The target is the transcription elongation factor GreA/GreB C-terminal domain-containing protein from Cytophagales.

Target sequence: MNIAELNTSLVSIIEKKAELSKLSYNDERYDEVEEELHDLEDDFNETYGDYLEEVLEEVHERICPDSDVLLPTAYLPSNLLGNTGGETFKGEGVWVDTDEYPNKESRLVLVPNPTRLILSVGNTIKKEVWKAE

Starting nanobody, numbered sequentially along the chain: ELQLVESGGGLVQAGGSLTVSCAASGFTLSDYVTGWSRQAPGKERELVAAILLSGSLEYADTVKGRFTISRDNAKNTLYLQMNSLKPEDTAMYYCAAKGWGVDEETGEDYNYWGQGTQVTVSG

Modelled complex:
């Protein structure tokens, strides 16, 4: 497993998602950017999918065993320093139910630099629950 | 300690130019999405320019062609070159670095903001 290449691929997808989020469906570039994003996601899941699914299964068993494991690309953020600034994890990642925080909204987010999983609880608590090594 | 410190603001005549800078300490700017936001009195903060993780540049439509963002990785410093300044550019300019997750030592989000530098364009 090449961790540096994994991280670079993750960055490429996140930035493409951010690019798409700025386009309306009427923009002449929308379909092209959407297709590029899908190609990047397909390549990512093909190359790193088995590895990351095993990681996600282990994390879910430990933290949120009642929540379904999704494809790794479902955990990616699209919230960059855009027009609004300041927000991290705005509606991003995968909703999970945790035993530790049973009445709070929790999300797992896969993020770069370095490649890792973050548990975000109620937008106030953030914990690194796994890191690629 | 992790800091962003802006400098270079001041008073400039309309049509003039000014460069503001932002020195980072305690972390490496190139690991983050970095950029400049501004806030005029009575208005919402708006993104002015950003450097993405890939190195790609983004600009607000209102400053395209007039402003240039850059980063000197050796100095860990972010710059905003502002040309053809207008009175509407008058604002407090904030440097920002945005990452994901929390700093394990501080427990804070990887979102860092400076205190701002005032740019005033007289006209």
């Amino acid at each position: 497993m090449n961790i540096a290449e994994l991280n670079t691929s993750l960055v490429s997808i996140i930035e493409k998602k951010a690019e798409l989020s700025k386009l309306s469906y009427n923009d002449e570039r929308y379909d092209e950017v959407e297709e590029e994003l899908h190609d990047l996601e397909d390549d990512f899941n093909e190359t790193y999918g088995d590895y990351l699914e095993e990681v996600l299964e282990e994390v879910h068993e430990r933290i949120c065993p009642d929540s379904d494991v999704l494809l790794p690309t479902a955990y990616l953020p699209s919230n960059l320093l855009g027009n609004t600034g300041g927000e991290t994890f705005k509606g991003e990642g995968v909703w999970v139910d945790t035993d530790e925080y049973p009445n709070k909204e929790s999300r797992l987010v896969l993020v770069p630099n370095p490649t890792r999983l973050i548990l975000s609880v109620g937008n106030t608590i953030k914990k690194e629950v796994w890191k690629a090594e | 300690e992790l800091q962003l410190v802006e400098s270079g603001g001041g008073l400039v005549q309309a049509g003039g130019s000014l460069t503001v800078s932002c020195a980072a300490s305690g972390f490496t700017l190139s690991d983050y999405v970095t950029g400049w936001s501004r806030q005029a009195p009575g208005k919402e903060r708006e993104l002015v320019a950003a450097i993405l993780l890939s190195g790609s540049l983004e600009y607000a439509d209102t400053v395209k062609g007039r402003f240039t963002i850059s980063r000197d990785n050796a100095k860990n410093t972010l710059y905003l070159q502002m040309n053809s300044l207008k009175p509407e550019d008058t604002a407090m300019y904030y440097c920002a670095a945005k990452g994901w997750g929390v700093d394990e030592e501080t427990g804070e989000d990887y979102n860092y903001w400076g205190q701002g530098t005032q740019v005033t364009v007289s006209g």

All structures and binding changes here come from a computational model that scores predicted interfaces, and none is measured.

The first variant changes the binder's lysine 98 to tyrosine, in CDR3, and scores below the starting design. Lys98 hydrogen-bonds to the backbone of target Leu80 and lies against Leu80, Leu81 and Thr88. With tyrosine, the model cannot place the binder reliably, perhaps because a large, rigid ring fits poorly where a flexible chain lay. The starting sequence remains the working design.

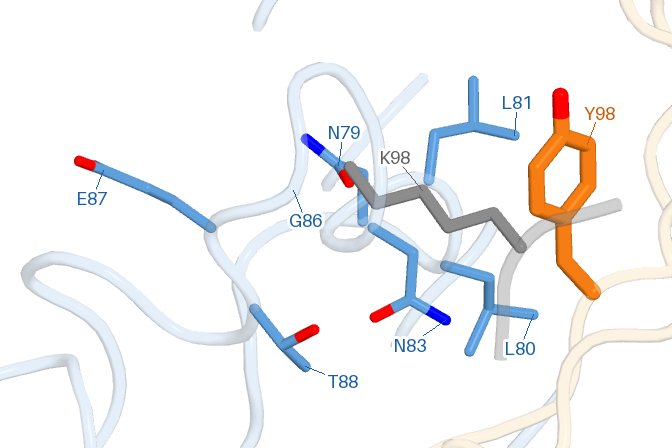
Lysine 98 to tyrosine, with the old side chain in gray, the new one in orange and target residues, including Leu80, Leu81 and Thr88, in blue. Dashes in these pictures mark polar contacts in a single prediction; the text follows the consensus of the predictions, so the two can differ.

Changing glutamate 58 to tyrosine, in CDR2, improves the modelled interface. Glu58 forms a salt bridge with target Lys22, whereas Tyr58 rests against both Lys22 and Leu81. Covering these aliphatic side chains with a ring seems to outweigh losing the charge pair and, elsewhere, a backbone hydrogen bond from binder Asp31 to target Asn113. Tyr58 enters the working design.

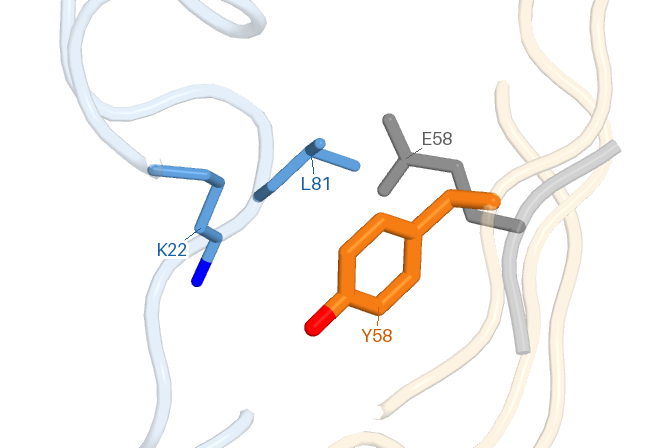
Glutamate 58 to tyrosine, beside target Lys22 and Leu81.

With leucine 52 to aspartate, also in CDR2, the nanobody is far less likely to bind, by the model. Leu52 sits against target Glu15 and Leu81, and the variant has no dependable pose. Aspartate would remove nonpolar surface and bring a negative charge close to Glu15, either of which could be costly. Leu52 stays.

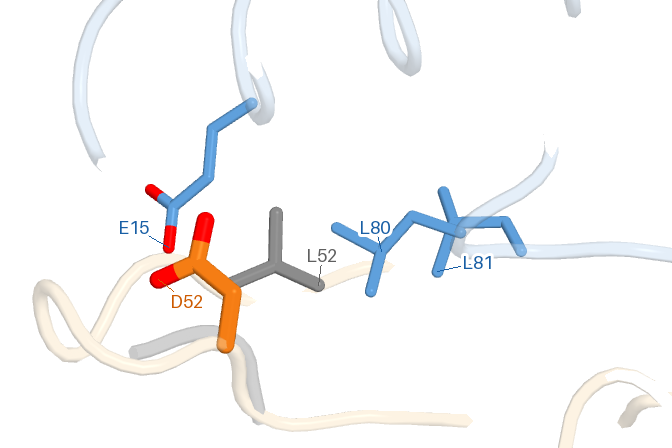
Leucine 52 to aspartate, overlaid on the earlier pose near target Glu15, Leu80 and Leu81.

Threonine 106 to histidine, in CDR3, is far superior by the score. Neither residue keeps a steady contact with the target. Elsewhere, binder Asp109 loses its contact with target Lys126, and binder Glu108 comes near the like-charged target Glu87. These contacts do not explain the gain, although an effect on the loop's shape is possible. His106 joins Tyr58 in the working design.

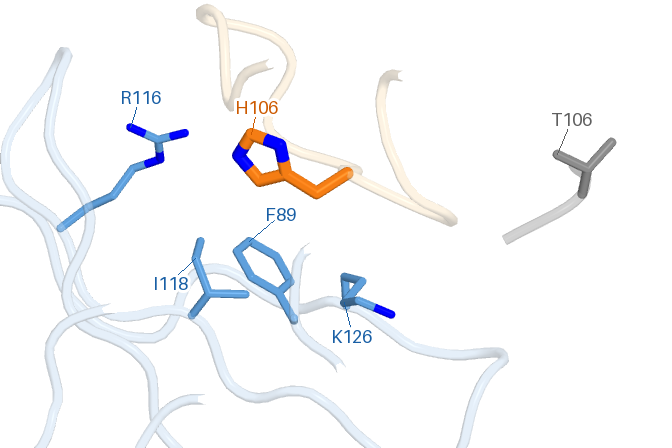
Threonine 106 to histidine, with the earlier binder overlaid on the new pose and target Phe89, Arg116, Ile118 and Lys126 drawn.

The substitution of serine 54 to lysine, in CDR2, is expected to hurt greatly. Ser54 hydrogen-bonds to target Glu15 through both its backbone and its hydroxyl, while the lysine variant finds no convincing placement. A positive charge might seem a good partner for glutamate, but this site probably needs a short donor that holds the carboxylate close to the loop. Ser54 is kept.

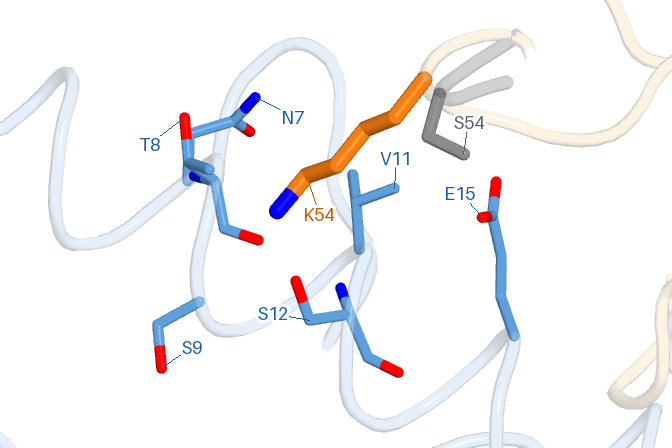
Serine 54 to lysine, overlaid on the earlier pose near target Val11, Ser12 and Glu15.

The modelled interface deteriorates sharply on changing tyrosine 58 to asparagine. Asn58 still meets target Leu81 but no longer lies along Lys22, suggesting that a short amide cannot span what the ring covers. In CDR3, Val102 gains target Glu128, Trp100 loses target Thr88, and Glu108 is no longer near target Glu87. The working design retains Tyr58.

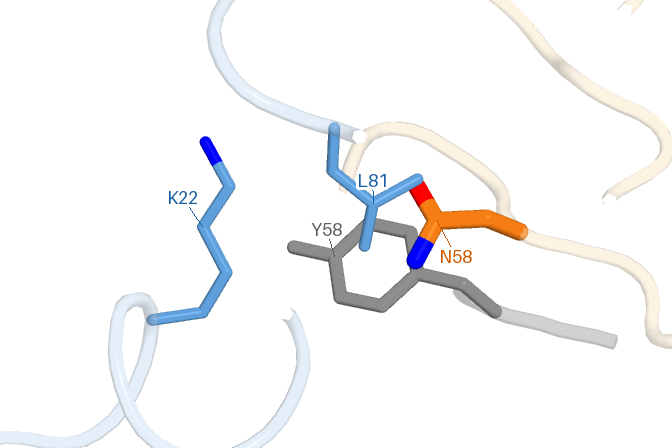
Tyrosine 58 to asparagine, with target Lys22 and Leu81.

A variant with asparagine 111 to glutamine, in CDR3, scores far below the working design. At this stage Asn111 rests against target Gly85, and with glutamine the binder's position becomes uncertain. The amide is preserved and only a methylene is added, so the close approach to the target's backbone may leave little room for extra length. Asn111 remains.

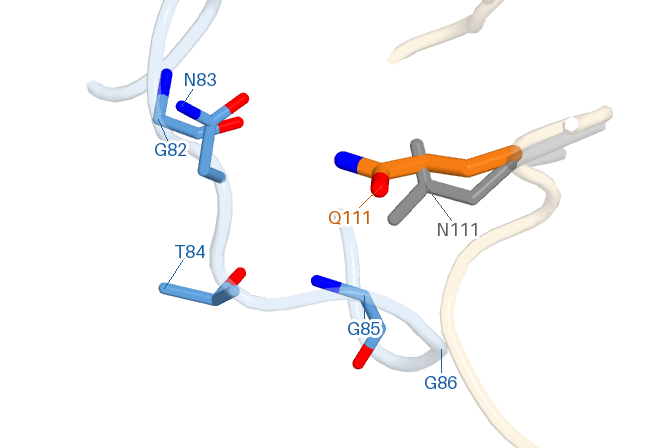
Asparagine 111 to glutamine, overlaid on the earlier pose beside target Gly82 through Gly86.

Glycine 107 to glutamate, in CDR3, is markedly inferior by the score. The backbone of Gly107 hydrogen-bonds to target Lys126, and the variant yields no trustworthy arrangement. Glycine allows backbone angles that other residues resist, so a side chain here may distort the loop. Repulsion from target Glu87 could add to the cost. The substitution is dropped.

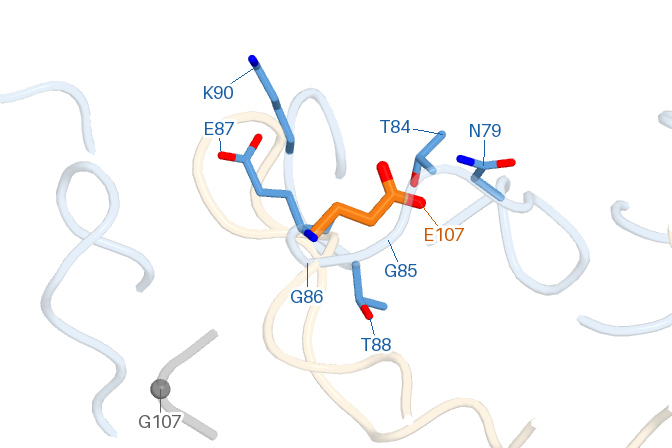
Glycine 107 to glutamate, overlaid on the earlier pose with target Gly86, Glu87, Thr88 and Lys90.

Changing glycine 101 to phenylalanine, also in CDR3, makes binding much less likely, by the model. Gly101 forms a backbone hydrogen bond with target Arg116, whereas the variant cannot be placed with confidence. A bulky ring may keep this stretch of backbone from approaching the target, or disturb the binder's neighbouring Trp100. Gly101 stays.

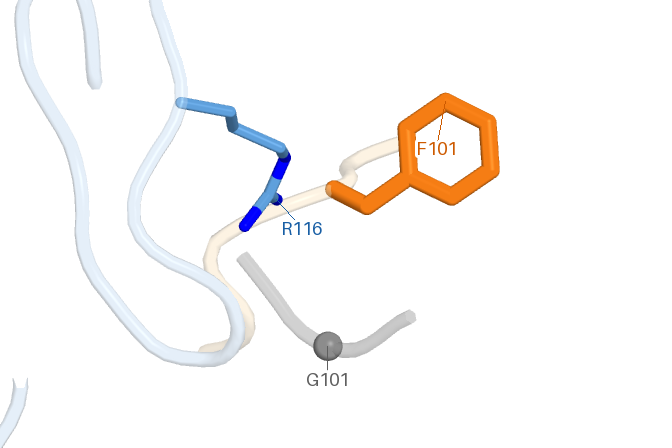
Glycine 101 to phenylalanine, overlaid on the earlier pose next to target Arg116.

Lysine 98 to phenylalanine scores far below the working design. Lys98 now donates a hydrogen bond to the backbone of target Asn79, which a phenyl ring cannot do. As with tyrosine, no reliable pose emerges, suggesting that six-membered aromatic rings suit this site poorly with or without a hydroxyl. The variant is set aside.

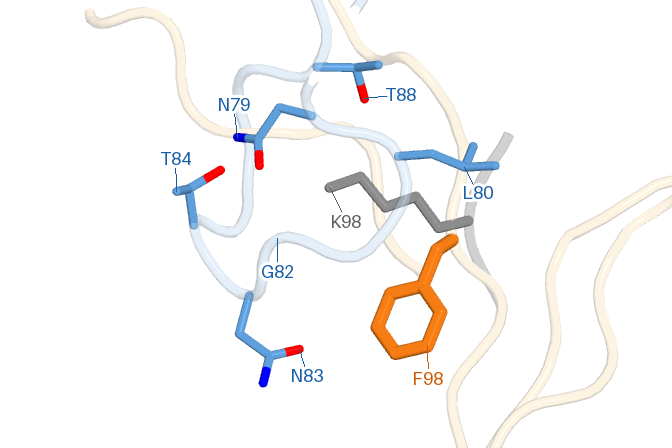
Lysine 98 to phenylalanine, overlaid on the earlier pose among target Asn79, Leu80, Asn83 and Thr84.

Tyrosine 58 to leucine is expected to hurt substantially. Where Tyr58 covers target Lys22 and Leu81, Leu58 only grazes Leu81. Binder Leu52 also loses Leu81, Trp100 loses target Thr88, and Glu108 is no longer close to target Glu87. Together with the asparagine result, this suggests that the ring's reach and flat face matter more than hydrophobicity alone. Tyr58 is kept.

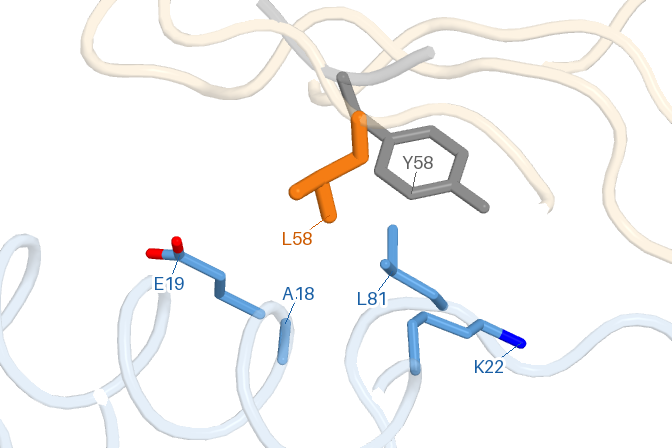
Tyrosine 58 to leucine, near target Ala18, Glu19, Lys22 and Leu81.

With glycine 107 to tryptophan, the modelled interface deteriorates severely. No settled pose replaces the one in which the Gly107 backbone bonds to target Lys126. An acidic side chain and an aromatic one both fare poorly here, which points to a need for glycine's small size or flexibility more than to a problem of charge. Gly107 remains.

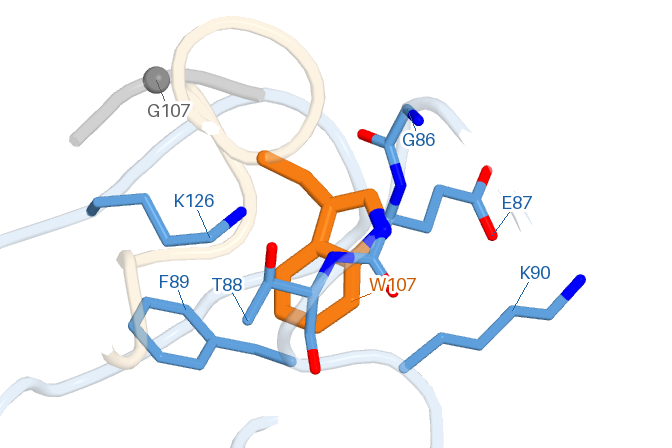
Glycine 107 to tryptophan, overlaid on the earlier pose with target Glu87, Phe89 and Lys126.

Leucine 52 to valine is far inferior by the score. Leu52 reaches target Glu15 and Leu81, while the valine variant's placement is too uncertain to assign contacts. Valine is nonpolar but shorter and branched next to the backbone. Since aspartate also scores poorly, leucine's length and shape probably count as well as its lack of charge. The working design keeps Leu52.

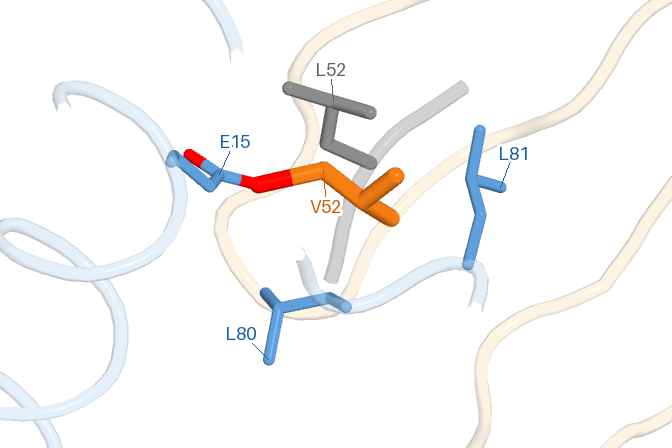
Leucine 52 to valine, beside target Glu15, Leu80 and Leu81.

With lysine 98 to histidine, the nanobody is far more likely to bind, by the model. The lysine's hydrogen bond to the backbone of target Asn79 gives way to packing of His98 against target Asn83 and Thr84. Other binder residues engage the same stretch: Val33 meets Thr84, framework Leu47 meets Gly85, and Asn111 hydrogen-bonds to the Asn83 backbone. In exchange, binder Leu52 loses target Leu81, and Trp100 loses target Thr88 and Phe89. A compact, polar ring may fit this surface in a way that the larger tyrosine and phenylalanine cannot. His98 is carried forward with Tyr58 and His106.

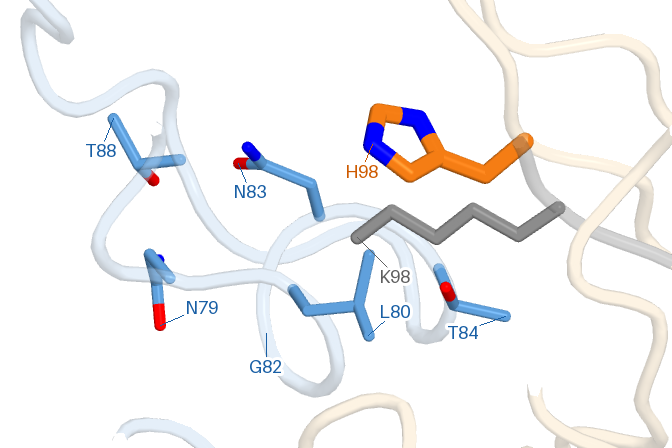
Lysine 98 to histidine, among target Asn79, Leu80, Asn83 and Thr84.

Histidine 98 to glutamate scores far below this working design. His98 lies against target Asn83 and Thr84, but with glutamate the model reaches no firm placement. A carboxylate offers neither histidine's ring nor lysine's ability to donate a hydrogen bond, and it may sit unfavorably near the target's backbone carbonyls. His98 stays.

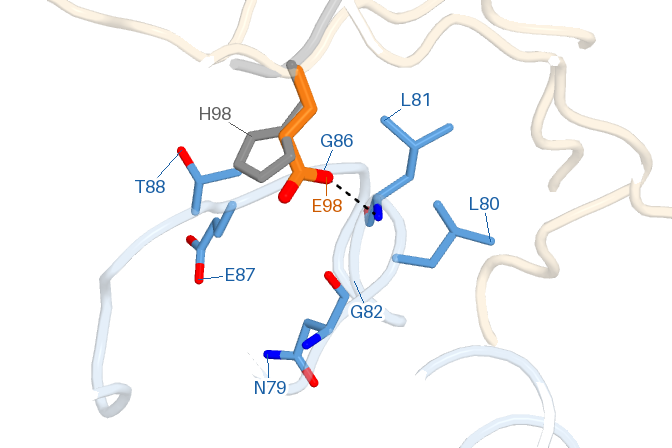
Histidine 98 to glutamate, with target Asn79, Leu80, Leu81 and Glu87.

Changing glutamate 104 to glycine, in CDR3, is expected to hurt considerably. Glu104 only brushes target Thr124 and Lys127, and Gly104 has no lasting contact, while binder Leu52 regains target Leu81. Such small differences do not explain so large a drop, though an added glycine might loosen the loop. Glu104 is retained.

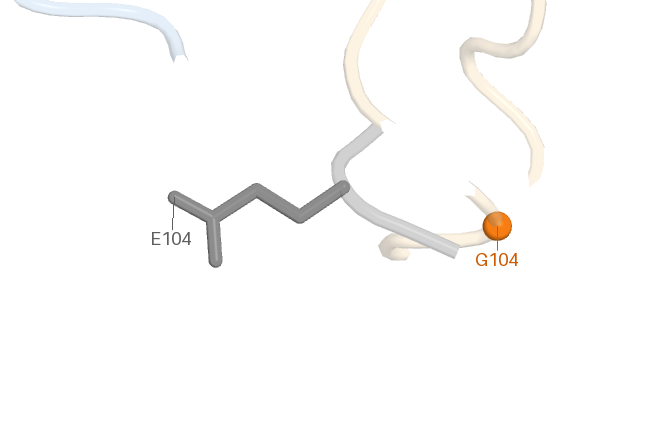
Glutamate 104 to glycine, with the earlier binder overlaid on the new pose and no target residue near enough to draw.

The best design combines glutamate 58 to tyrosine, lysine 98 to histidine and threonine 106 to histidine. It scores far above the starting nanobody, and its interface is predicted with confidence.

Final sequence: ELQLVESGGGLVQAGGSLTVSCAASGFTLSDYVTGWSRQAPGKERELVAAILLSGSLYYADTVKGRFTISRDNAKNTLYLQMNSLKPEDTAMYYCAAHGWGVDEEHGEDYNYWGQGTQVTVSG

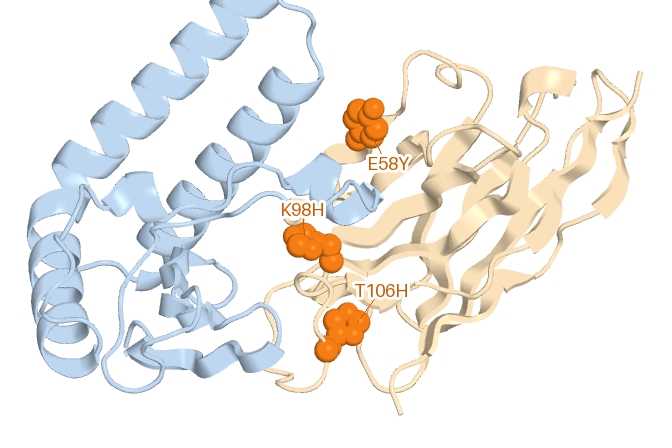
The whole final complex, with the target in pale blue, the binder in pale orange and the substituted Tyr58, His98 and His106 side chains as orange spheres.

Against this target, the predictions favor a CDR2 fitted to the helical residues Val11, Glu15 and Lys22. Binder Leu52 and Leu53 supply nonpolar packing against Glu15 and Val11 respectively, while the Leu53 backbone and the small, polar Ser54 hydrogen-bond to Glu15. Position 58 does best with an aromatic ring that spans target Lys22 and Leu81.

Along the target's stretch from Leu80 to Gly86, the model prefers a compact polar ring at binder position 98 and a short amide at 111. Binder Val33 and the framework's Leu47 and Trp113 add hydrophobic contact there, and Ser37 hydrogen-bonds to the backbone of target Gly85. Binder Trp100, never itself varied, appears to anchor CDR3 against target Pro77, Leu80, Val111 and Pro112, with a backbone hydrogen bond to Arg116. Further along the loop, Val102 lies on target Lys126 through Glu128, Asp109 on Phe89 and Tyr110 on Lys126. The predictions also favor glycine at 101 and 107, along with Glu104 and His106, although these last two have little or no direct contact.

The changes to avoid, by the model, are shorter side chains at binder positions 52 and 58, a long cation at 54, a larger ring or an acid at 98, extra length at 111, sizeable side chains at 101 or 107, and glycine at 104. Even conservative substitutions at 52 and 111 carry a large predicted cost, so side-chain shape appears to matter here as much as chemical class.